Client: Which surface of the target does the binder cover?

Consultant: The target is a NifU N-terminal domain protein from Pseudomonadota, linked to iron-sulfur cluster assembly. The nanobody covers a strand surface with exposed aromatic side chains, plus neighboring loops and helices. All structures and binding changes here are computed, with no measurement to confirm them.

Client: Here are the sequences, each numbered sequentially rather than by an antibody scheme.

Target: MDYESEVKQRFLSPNRVKSFEEGIAGVVSGESSDRTLNVWVRFQVQVINGLIRTIRFNVYGCPYTVAAVDWAAEWLEGRETGALLDLGMIDRRKELGVPVDRLGKLLLIEDAAAACQKKLERLTTQDGN

Starting nanobody: QVQLQESGGGLVQAGGSLRLSCAASGSISDAIMVGWYRQAPGKQRELVAAIDGDGDIWYANSVKGRFTISRDNAANTVYLQMNSLKPEDTAVYYCNVFELDEGGRPYEYWGQGTQVTVSS

Classify the I32F, W58E design as affinity-enhancing, affinity-reducing or neutral relative to the start.

Consultant: Strongly affinity-reducing, by prediction. In the binder, CDR1's I32 lies against target N38, V39 and Y60, and CDR2's W58 against K8 and P63. The variant has no reliable pose, so the contacts cannot say whether added bulk or charge is responsible. The start remains the current lead.

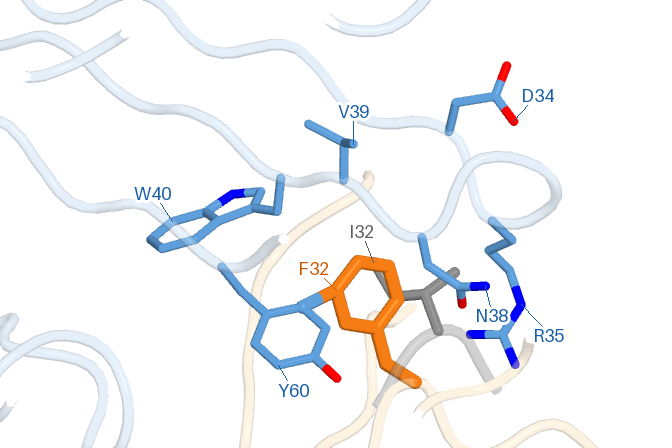
I32F near target N38, V39 and Y60, with the old side chain gray, the new one orange and target residues blue. Dashes in these pictures mark polar contacts in a single prediction; the text follows the consensus of the predictions, so the two can differ.

Client: What happens to binding with M33Q and D52S?

Consultant: It is predicted to improve, and both mutations are kept. Q33 in CDR1 touches target Y60, as methionine does. In CDR2, S52 only grazes target G61 and C62, where aspartate presses against C62, and binder G53 loses its backbone hydrogen bond to N38. Removing a partly buried charge may help, though the contacts show no obvious gain.

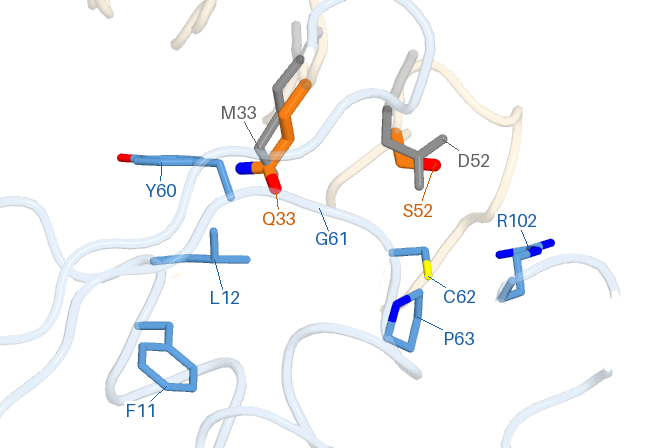
M33Q and D52S beside target Y60, G61 and C62.

Client: How does W58M with N96H compare with the current lead?

Consultant: It outperforms it in the prediction and takes over. M58 keeps tryptophan's contact with target P63 but leaves K8. In CDR3, H96 reaches target Y60, whereas asparagine has no steady partner. Ring against ring is plausibly favorable, but neither mutation is tested alone.

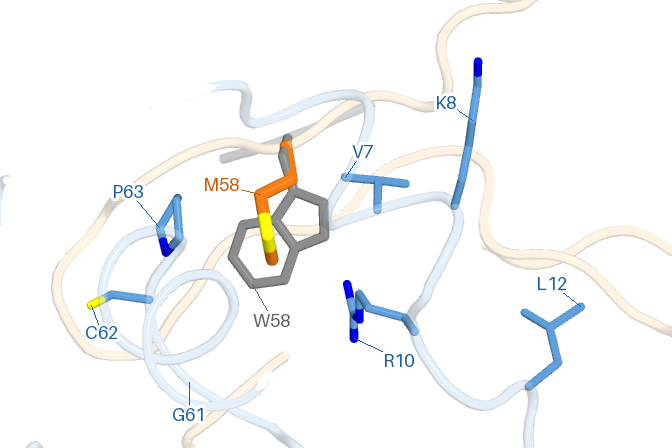
W58M near target K8 and P63.

Client: Is S52M with P106L better, worse or the same?

Consultant: Much worse, as modelled, with no dependable pose. In the current lead, S52 sits against target C62 and CDR3's P106 against W40. Methionine may crowd the first spot, or losing proline may loosen the loop.

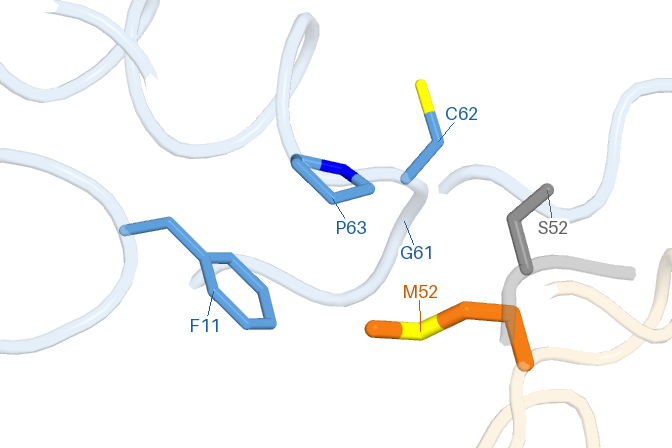
S52M near target G61, C62 and P63.

Client: Is D56S with L100M deleterious?

Consultant: Yes, severely so in the prediction. CDR2's D56 touches target P63 and forms a salt bridge with R102, which serine cannot do. CDR3's L100 nestles among target S33, D34, R35 and W40. The variant's placement is too uncertain to show what methionine does there.

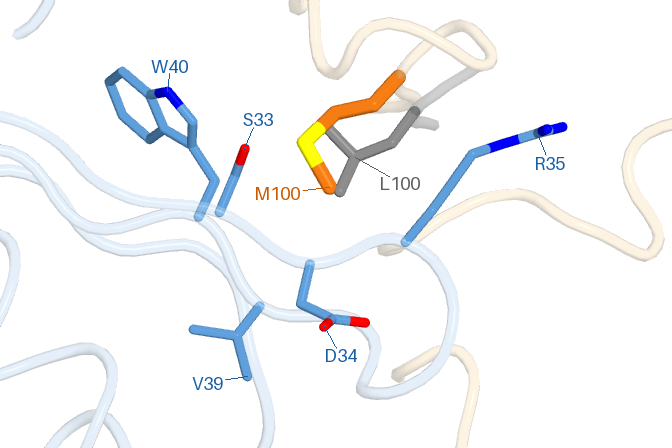
L100M among target S33, D34, R35 and W40.

Client: Is A50V with F98I bad news?

Consultant: Yes, predicted binding weakens. V50 in CDR2 reaches target F11, where alanine has no steady contact. But CDR3's F98 spans target W40 and Y60, and isoleucine retains only Y60. The binder shifts, pulling its Q33 and H96 off Y60.

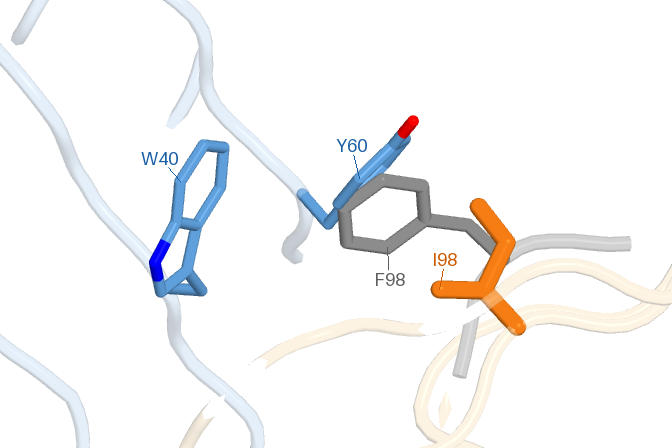
F98I beside target W40 and Y60.

Client: How would you classify F98L with E108Q?

Consultant: Sharply affinity-reducing, by computation. Leucine also holds target Y60 but misses W40, while Q108 in CDR3 loses glutamate's hydrogen bond to Y60. Again the pose moves, and binder Q33 and H96 leave Y60. An aliphatic side chain seems a poor substitute for the flat ring.

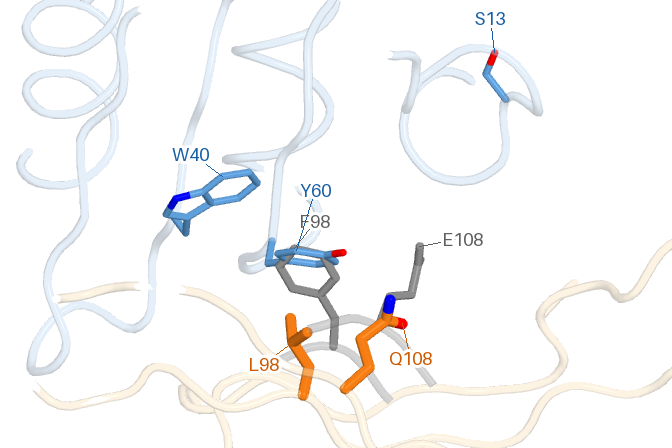
F98L and E108Q near target W40 and Y60.

Client: What happens with L100P and G104A?

Consultant: Binding is expected to get far weaker, and no credible pose emerges. In the current lead, the backbones of CDR3's L100 and G104 hydrogen-bond to target R35 and S33, respectively. Proline lacks an amide hydrogen and restricts the backbone, so it may disrupt that pairing.

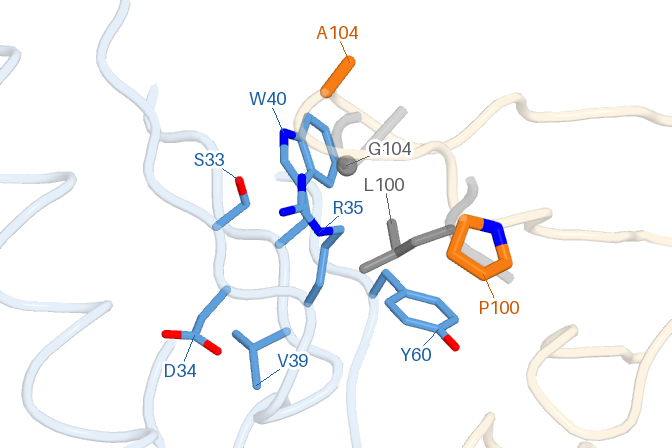
L100P and G104A near target S33, R35 and W40.

Client: How does M58L with F98N compare?

Consultant: It falls short of the current lead in predicted affinity. L58 adds target K8 and F11 to methionine's P63 contact, but N98 keeps only Y60, and the binder shifts. Each replacement of F98 loses W40, which suggests the ring anchors the pose.

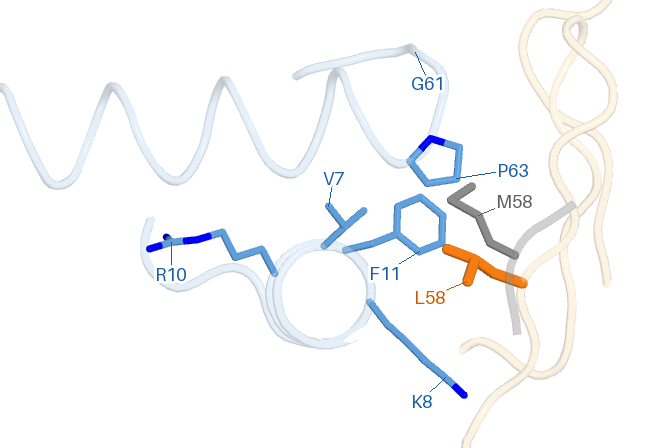
M58L near target K8, F11 and P63.

Client: Is G53D with Y59G better, worse or the same?

Consultant: Far worse, by prediction. In CDR2, D53 hydrogen-bonds to target N38, which glycine merely brushes, but binder D54 loses its own bond to N38. Y59 has no steady target contact, and G59 only skims K8 and F11. One hydrogen bond replaces another, so the contacts hardly explain so large a drop.

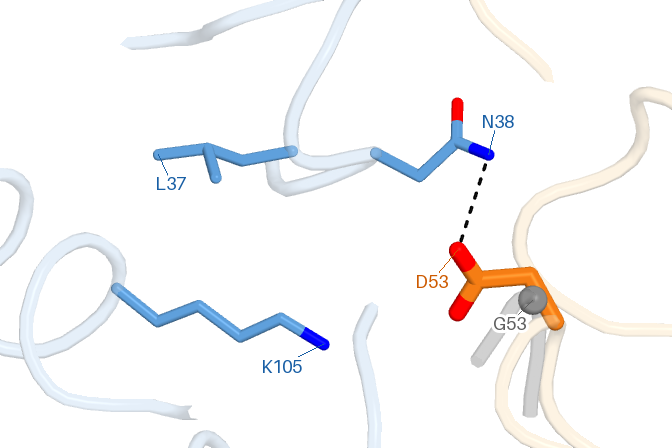
G53D near target L37, N38 and K105.

Client: Is A50G with L100F deleterious?

Consultant: Yes, heavily in the model, leaving the pose unresolved. A50 has no regular partner, though glycine could loosen its strand. Phenylalanine may fit poorly in leucine's niche between target R35 and W40.

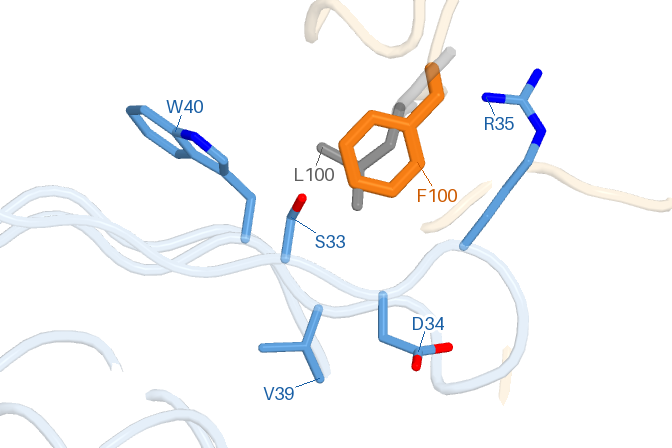
L100F near target S33, R35 and W40.

Client: Is Y59E with G104N bad news?

Consultant: No, the prediction is good news, and this becomes the current lead. N104 keeps glycine's backbone hydrogen bond to target S33, settles against S33 and D34, and adds a hydrogen bond to R35's backbone. E59 only brushes target L12. The asparagine's polar contacts are a plausible reason, though the mutations are not separated.

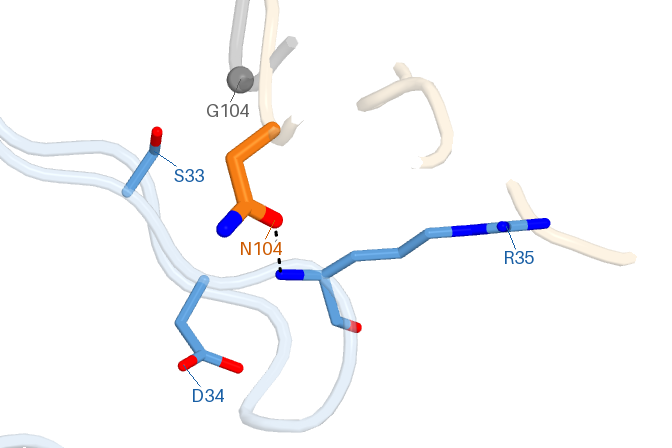
G104N beside target S33, D34 and R35.

Client: How would you classify L100M with P106T?

Consultant: Strongly affinity-reducing, as computed. M100 stays near target S33, D34 and R35, with a backbone hydrogen bond to R35, but loses W40. T106 still touches W40, yet binder N104 loses its hold on S33 and D34. Leucine's branching and proline's rigidity may together shape this loop.

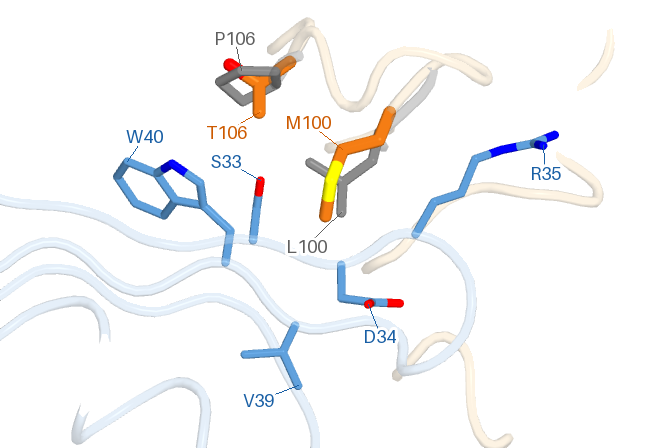
L100M and P106T near target S33, R35 and W40.

Client: What happens with G53I and D101Y?

Consultant: Predicted binding gets much weaker. I53 leans on target N38, while CDR3's Y101, like aspartate, scarcely meets R35. Elsewhere, binder D30 loses its salt bridge to R35, I32 leaves V39 and S52 leaves C62. A side chain at 53 may disturb neighboring contacts.

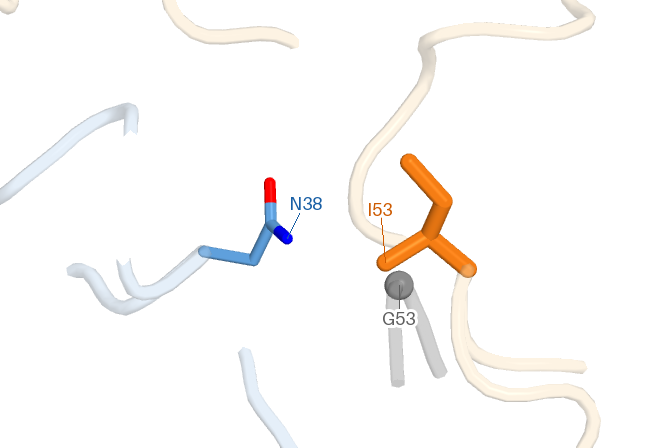
G53I beside target N38.

Client: How does D56Q with M58R compare?

Consultant: It falls far short in the prediction. Q56 keeps target P63 but loses the R102 salt bridge. M58 now touches target F11 and P63, and arginine retains only F11. Binder D54 also loses its hydrogen bond to N38. Making CDR2 more positive probably suits this basic region poorly.

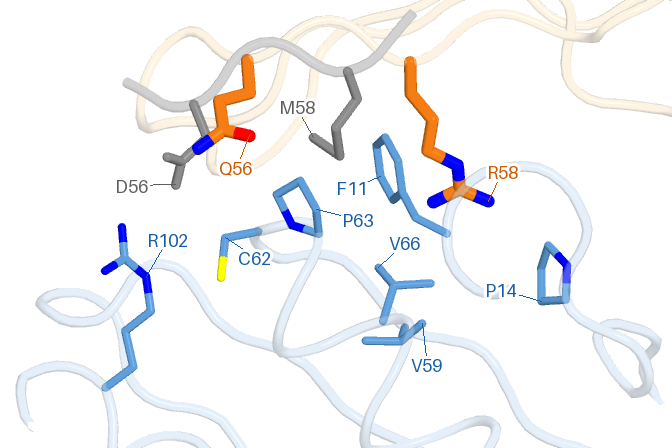
D56Q and M58R near target F11, P63 and R102.

Client: Is D56L with L100E better, worse or the same?

Consultant: Much worse, by prediction, and without a trustworthy pose. Leucine at 56 cannot form the salt bridge with target R102, and E100 would put a charge near W40 and acidic D34. Either could hurt.

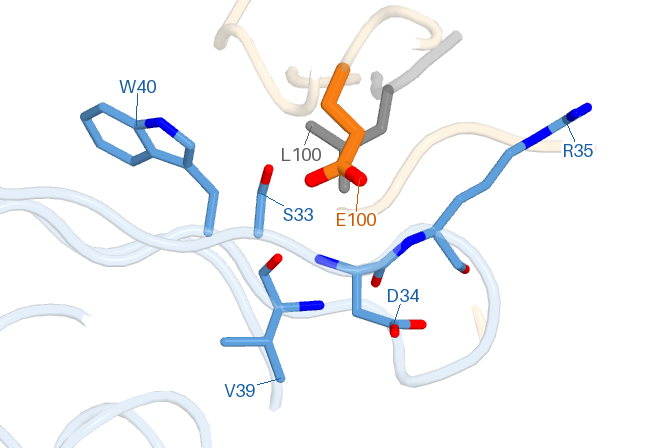
L100E near target D34, R35 and W40, with the variant overlaid on the earlier design's pose.

Client: Which design is best overall?

Consultant: The one carrying M33Q, D52S, W58M, Y59E, N96H and G104N. It is predicted to bind far better than the start, with a confidently modelled interface.

Its sequence: QVQLQESGGGLVQAGGSLRLSCAASGSISDAIQVGWYRQAPGKQRELVAAISGDGDIMEANSVKGRFTISRDNAANTVYLQMNSLKPEDTAVYYCHVFELDEGNRPYEYWGQGTQVTVSS

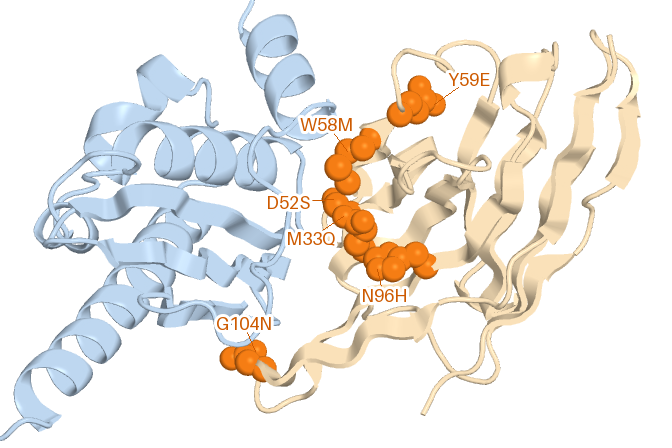
The whole final complex, with the target pale blue, the binder pale orange and side chains differing from the start as orange spheres.

Client: So what does this target want from a binder?

Consultant: The predictions favor covering target W40 and Y60. Binder F98 bridges both, L100 and P106 support W40, and I32, Q33, H96 and E108 surround Y60, the last two with hydrogen bonds. They also favor polar N104 against target S33 to R35, flexible, nonpolar M58 over F11 and P63, and small residues at binder 52 and 53. Acidic binder residues meet the target's basic ones: D30 with R35, D54 with K105 and D56 with R102.

Because mutations come in pairs, individual effects remain inferences. Still, the predictions argue against removing the ring at 98, replacing L100 or P106, neutralizing D56, or adding bulk at 52 or 53.